Interviewer: The starting design is a nanobody against a PaaI family thioesterase from Peribacillus tepidiphilus.

Target: MQKASLQEIQDLLINLPNEDIEIIQNVVKKLVLNKDNKNTYIHKILGLEKEWRNDTLIMRMPITPLSHNTLGAVHGGIIATLLDTTMGTHANSSILPEQATVTVDLQIRYLKVANGKELTCKSRIIQKGKNIVVTEGKVLKEDGKVCAIATGSFFIIPKK

Starting binder: QVQLQESGGGLVQAGGSLRLSCAASGSLDGIVSMGWYRQAPGKEREFVATITINRFTIYADSVKGRFTISRDNAKNTVYLQMNSLKPEDTAVYYCAVYRLEGVDPLSSKVYWGQGTQVTVSS

The two are predicted to dock like this:
Amino acid sequence: MQKASLQEIQDLLINLPNEDIEIIQNVVKKLVLNKDNKNTYIHKILGLEKEWRNDTLIMRMPITPLSHNTLGAVHGGIIATLLDTTMGTHANSSILPEQATVTVDLQIRYLKVANGKELTCKSRIIQKGKNIVVTEGKVLKEDGKVCAIATGSFFIIPKK
Amino acid sequence: QVQLQESGGGLVQAGGSLRLSCAASGSLDGIVSMGWYRQAPGKEREFVATITINRFTIYADSVKGRFTISRDNAKNTVYLQMNSLKPEDTAVYYCAVYRLEGVDPLSSKVYWGQGTQVTVSS
Repeated sequence: MQKASLQEIQDLLINLPNEDIEIIQNVVKKLVLNKDNKNTYIHKILGLEKEWRNDTLIMRMPITPLSHNTLGAVHGGIIATLLDTTMGTHANSSILPEQATVTVDLQIRYLKVANGKELTCKSRIIQKGKNIVVTEGKVLKEDGKVCAIATGSFFIIPKK
Repeated sequence: QVQLQESGGGLVQAGGSLRLSCAASGSLDGIVSMGWYRQAPGKEREFVATITINRFTIYADSVKGRFTISRDNAKNTVYLQMNSLKPEDTAVYYCAVYRLEGVDPLSSKVYWGQGTQVTVSS
């Protein structure tokens, strides 16, 4: 990275409030911790962790100020990202290694305010066809209450 | 890291049967599918069959109806029951294990076994 580029970042940071600096520190720490893995930047920054329970894929996401909306709850777009990642990864687990899945649609119904320290997303395969995988997902709070539900379709393409 | 040990290959007469096994060891937390590929002399490696963590089975058209893939989760072992064998099935059969390395759908890595020879005489 060029020194002029670093100086520019320094100049921008010096004028930010402490809570903005804390968000930036968390992002930088997550990028450093994950510098060698193949996850996308959004997945690294959100702190996603996976678990398989039988044929259910579970993803956990810590709630941080980065993900807040204007009401202090998790932004609906971040919930959509959690759902898309969980459901898409699950669809990809049902196809050949030389294939990939791409999202065709994702329909979400937001049910409750998503707050607390962590969200859990669970995914289930509804149907696996020749060219498309259909999944459902739900996002839960720590107390088990459902914040959002979704269905999604994922098209099967060659991996290139 | 995943280590794979194949067994069950050999010489068999056309119309006969063989059962291949592949035992996985090492870092098993993230395996999303286990399956088989084969390579005949002078040909490219081709897909034979796979079974996913969701228990979907996928077969190449050339083996559909003759081969059956199954998995023993307790032993982390995948099996390929090969019936009605033809001389065209002669190849080195490779176990393949697909492991999700991160949370991203595209972060997957394929691990290969050493291969086991299957020879079908006419």

How does it sit?

Designer: Numbering each chain sequentially, the binder's CDR3 lies along target H43, K50 and T89, its CDR2 meets target W52, D55 and S94, and its framework reaches target L96 and E98. Every structure and outcome here is a model's prediction, not a measurement. Each mutant is compared with the template, the best design so far.

Interviewer: Consider P105Q, in CDR3, where the proline rests against target N92. Does it raise, lower, or preserve predicted binding?

Designer: It lowers it, and the mutant's placement is uncertain. Proline restricts the backbone, so glutamine may leave the loop too loose.

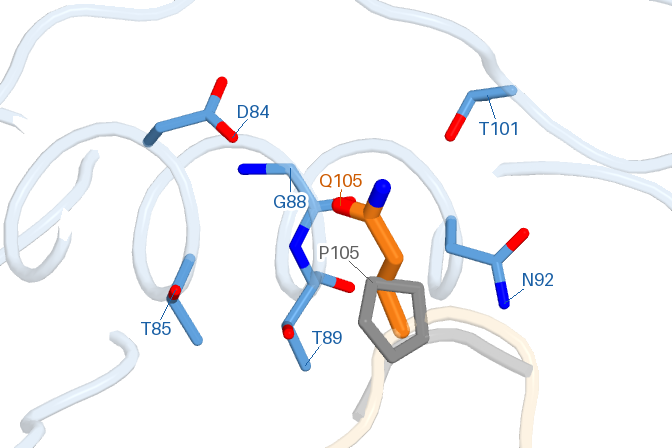
P105Q near target T89 and N92, with the old side chain gray, the new one orange and target residues blue. Throughout, dashed lines are the polar contacts of just the one model drawn; the discussion ignores those that don't recur across predictions.

Interviewer: Binder T50, in CDR2, touches target L96. Is predicted binding lower or higher after T50L?

Designer: Neither; essentially the same, so threonine stays. Leucine also reaches target P97, but binder R55 loses its salt bridge to target D55, and binder D104 its hydrogen bond to target H43. Gains and losses may cancel.

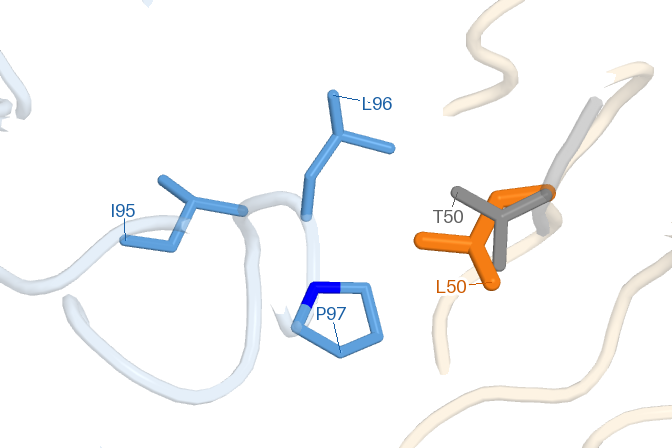
T50L beside target I95, L96 and P97.

Interviewer: In CDR3, Y98 lies against target P97, and G102's backbone hydrogen-bonds to target K50. Would Y98T with G102H strengthen the modelled grip?

Designer: No, it weakens it, leaving no dependable pose. Threonine may be too short, or histidine may crowd the turn; the pair can't tell us which.

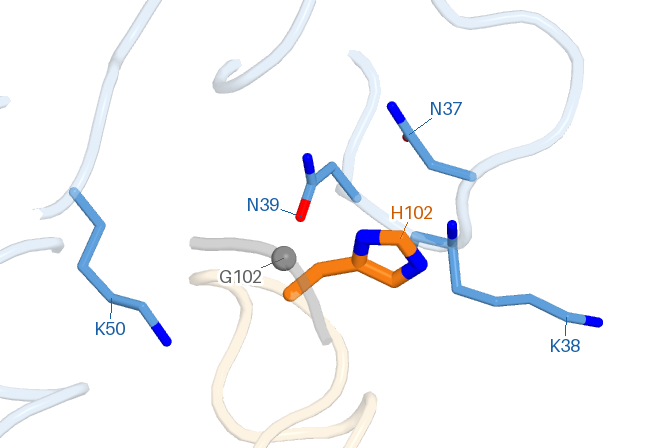
G102H near target K38, N39 and K50.

Interviewer: Binder R55 pairs with target D55, and binder D104 hydrogen-bonds to target H43. Assess whether R55F with D104N is likely to gain or lose affinity.

Designer: Likely to lose it, with no clear binding mode. Both mutations remove a charge, but T50L sheds those same bonds without a net cost, so the cause is unsettled.

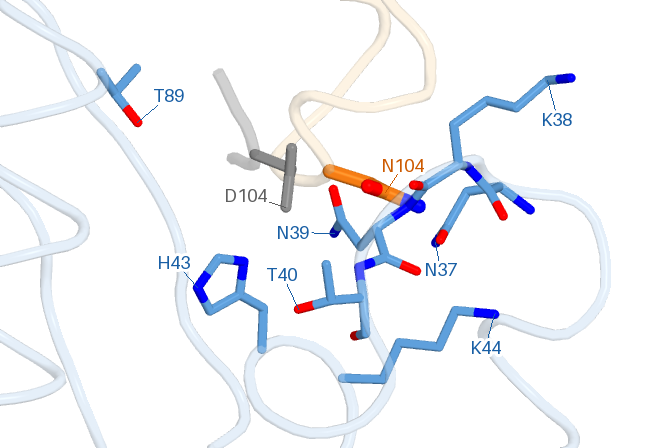
D104N near target T40 and H43, with the mutant laid onto the template's pose.

Interviewer: Consider V32L with D104G. CDR1's valine touches target W52 and S93, and the aspartate meets target H43. What happens to predicted binding?

Designer: It falls, and the model can't place the binder reliably. Extra bulk at 32 or a floppier CDR3 could be responsible.

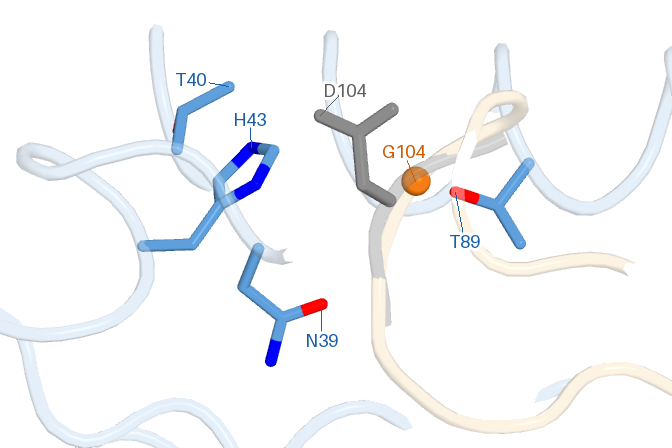
D104G near target N39, H43 and T89.

Interviewer: CDR2's I53 leans on target W52, while CDR3's L106 has no lasting target contact. Is predicted binding lower or higher after I53F with L106F?

Designer: Lower, without a trustworthy pose. Either ring might be hard to accommodate, but there are no contacts to show it.

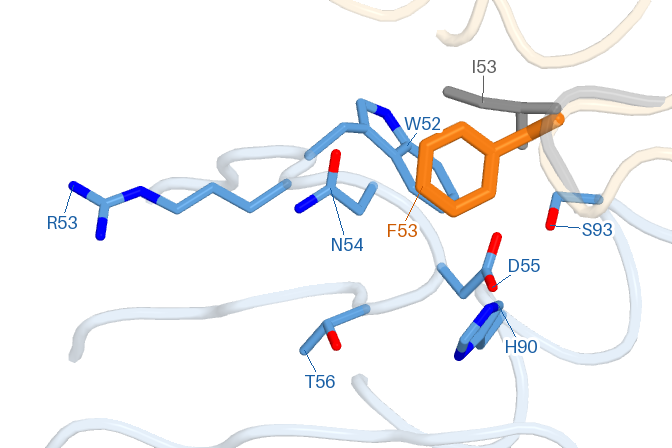
I53F near target W52, N54 and S93.

Interviewer: Would I53F with V103Y strengthen the grip? Besides I53's contact with target W52, binder V103 nestles among target H43, L48, E49 and M59, its backbone bonding to target N39 and T89.

Designer: No, the predicted grip weakens, and the pose is again in doubt. Tyrosine may fit the valine's niche poorly, though I53F could equally be the cause.

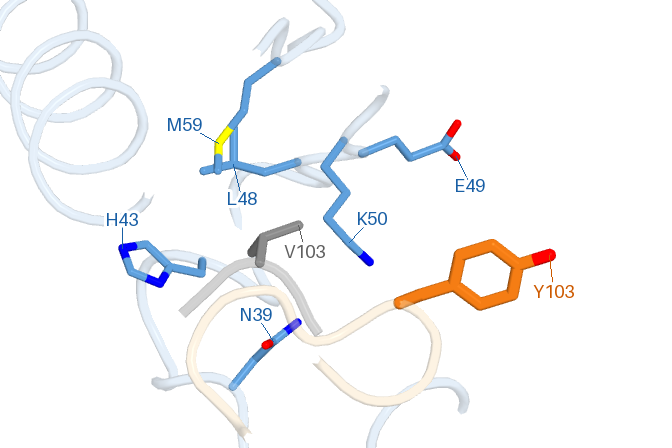
V103Y among target H43, L48 and M59, with the mutant laid onto the template's pose.

Interviewer: Assess L100I with L106D, both in CDR3. L100 touches target K50 and T89, with a backbone bond to K50; L106 has no regular partner. Gain or loss?

Designer: A large predicted gain, and this becomes the template. I100 keeps the backbone bond and the T89 contact, D106 only grazes target T40, and binder V103 now rests on target N39. Those small shifts hardly explain it. Isoleucine's branching near the backbone may steady the loop, and aspartate may suit an exposed position, but neither is tested alone.

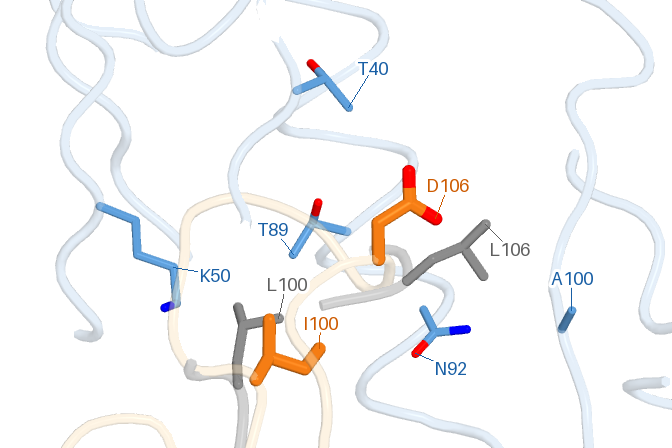
L100I and L106D, with target T40, K50 and T89.

Interviewer: Consider S108Y, where CDR3's serine just brushes target K159. Does it raise, lower, or preserve predicted binding?

Designer: It lowers it sharply, and no convincing pose remains. A position with little contact may still lack room for a large ring.

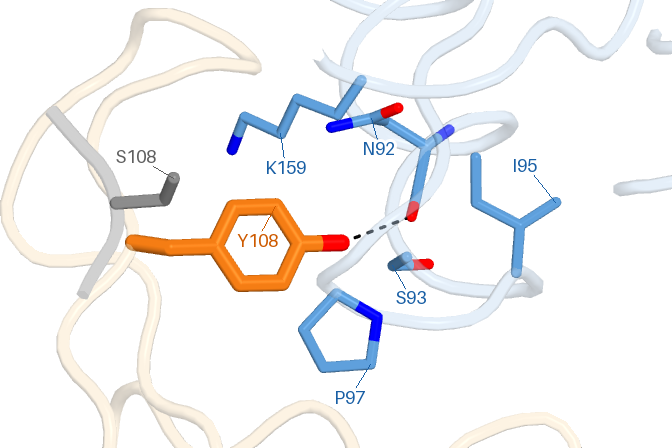
S108Y near target N92, P97 and K159.

Interviewer: Is predicted binding lower or higher after V32L alone, where the valine meets target W52 and S93?

Designer: Much lower. Leucine touches the same residues, but binder I100 loses its backbone bond to target K50 and its contact with target T89, despite new contacts elsewhere. The longer side chain probably nudges CDR3 out of place, which could also account for V32L with D104G.

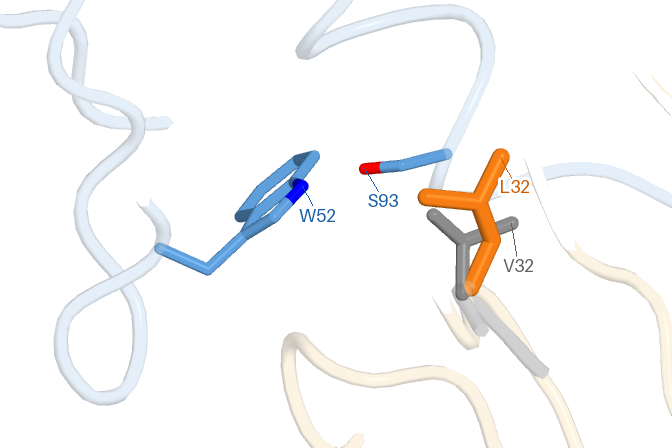
V32L beside target W52 and S93.

Interviewer: Binder Y98 now hydrogen-bonds to target N92 as well as touching P97. Would Y98R strengthen the grip?

Designer: Yes, it strengthens predicted binding, and R98 joins the template. Arginine keeps both contacts and adds a bond to N92's backbone, while binder I100 now also touches target K50 and S93. Its long stem and hydrogen-bond donors seem to suit a proline beside polar groups.

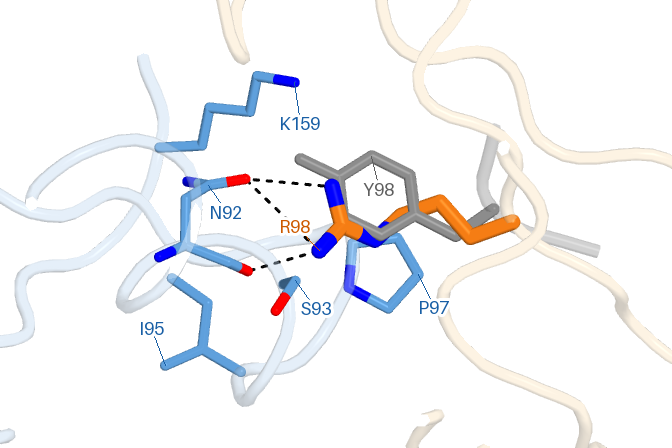
Y98R near target N92, S93 and P97.

Interviewer: Assess I53N, which puts a small polar residue where isoleucine meets target W52. Gain or loss?

Designer: Likely neither; affinity probably holds, and the template is unchanged. Asparagine leaves W52 and just skims target N54. The binder's own N54 trades a bond to target S93 for one to the backbone of target D55. Isoleucine's contact with the tryptophan appears dispensable.

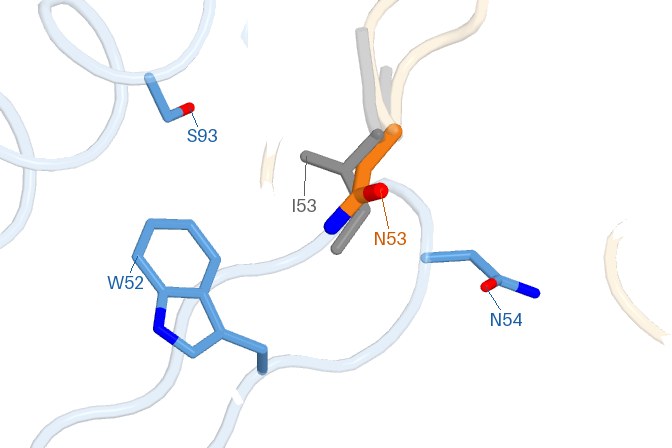
I53N near target W52, N54 and S93.

Interviewer: Consider R98Y with I100L. The arginine engages target N92 and P97, the isoleucine target K50, T89 and S93. What happens to predicted binding?

Designer: It drops steeply, and the placement becomes unreliable. Giving up arginine presumably costs something, given Y98R, and leucine may add to that. Only D106 now differs from the start, so it seems insufficient to secure the pose.

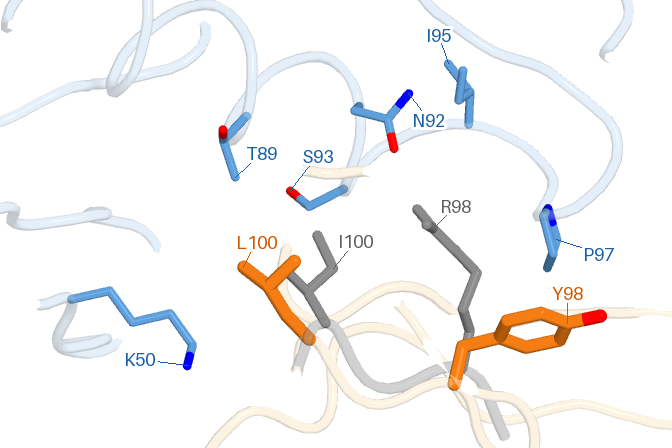
I100L and R98Y, with target K50, T89, N92 and P97.

Interviewer: Binder V103 sits among target N39, H43, L48, E49 and M59, and binder D104 bonds to H43. Is predicted binding lower or higher after V103Y with D104Y?

Designer: Lower. Y103 stays around that niche, and Y104 spreads across target D84, T85 and F154 and bonds to target T103. However, the binder's backbone bonds from 100 to target K50 and from 103 to target N39 and T89 disappear. The rings probably gain surface by displacing the loop.

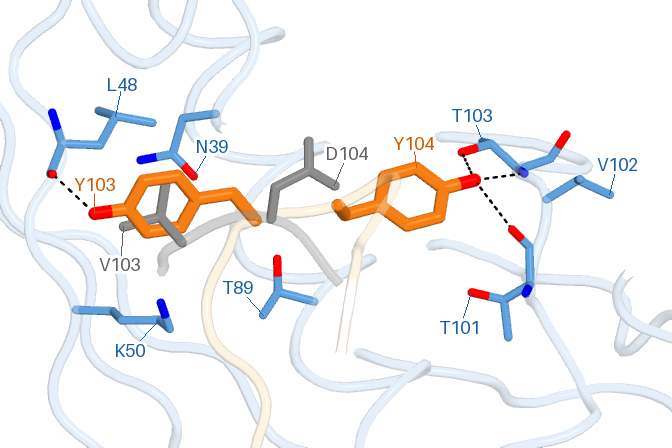
V103Y and D104Y, with target N39, L48, T89 and T103.

Interviewer: Would F56Q with I100L strengthen the grip? CDR2's phenylalanine covers target S94, I125 and K128, and the isoleucine touches target K50, T89 and S93.

Designer: No, the predicted grip is far weaker. Of those partners, Q56 keeps only K128 and L100 only K50. Both appear to give up nonpolar packing, so neither takes the blame alone.

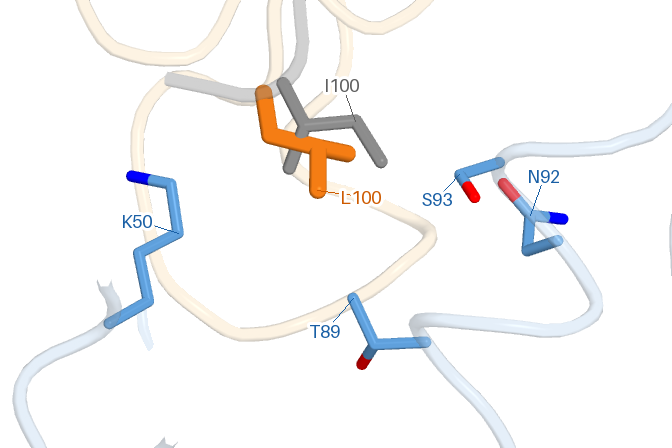
I100L near target K50, T89 and S93.

Interviewer: Assess whether I53R, replacing the isoleucine against target W52, is likely to gain or lose affinity.

Designer: Likely to gain it, so R53 is kept. Arginine still lies against W52. Binder N54 shifts toward target D55, but it also does so with I53N, which brings no gain. Arginine's positive charge may suit the aromatic ring and the nearby acidic D55, though the contacts don't establish that.

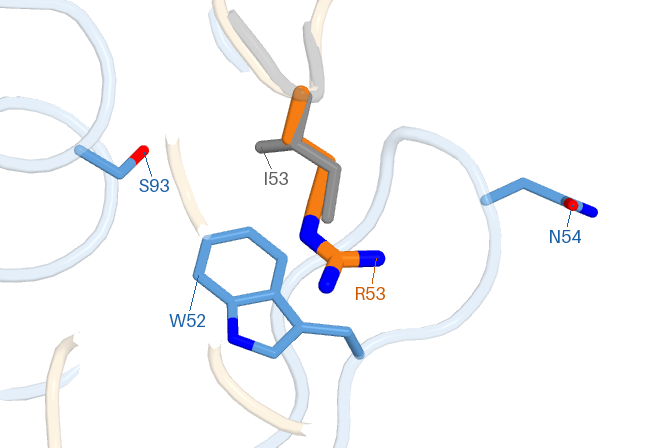
I53R near target W52, N54 and S93.

Interviewer: Which design is best overall?

Designer: That last mutant, carrying I53R, Y98R, L100I and L106D. It has a confidently modelled interface and is predicted to bind far better than the start.

Final binder: QVQLQESGGGLVQAGGSLRLSCAASGSLDGIVSMGWYRQAPGKEREFVATITRNRFTIYADSVKGRFTISRDNAKNTVYLQMNSLKPEDTAVYYCAVRRIEGVDPDSSKVYWGQGTQVTVSS

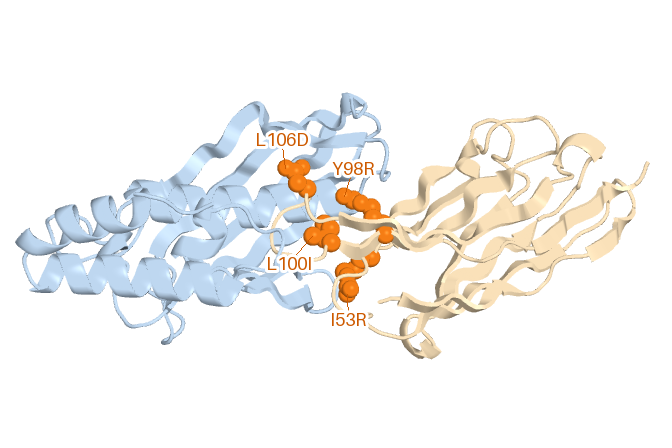
The whole final complex, with the target pale blue, the binder pale orange and side chains that differ from the start as orange spheres.

Interviewer: What does this target want from a binder?

Designer: The predictions favor a CDR3 whose backbone bonds to target N39, K50 and T89, with isoleucine at 100, glycine at 102, compact valine at 103 and proline at 105. They favor arginine at 98 for target N92 and P97, and at 53 against target W52, with a small valine at 32. Aspartate at 106 accompanies the large gain, though its share is unknown.

Around that core, binder N54 bonds to target D55 and H90, F56 covers target I125 and K128, F47 and I58 give target L96 nonpolar partners, and Y37 bonds to target E98.

The predictions argue against leucine at 32, glutamine at 105 and tyrosine at 108, and, less cleanly, against leucine at 100 or rings at 103 and 104. Above all, they favor keeping CDR3 seated over adding contacts that displace it.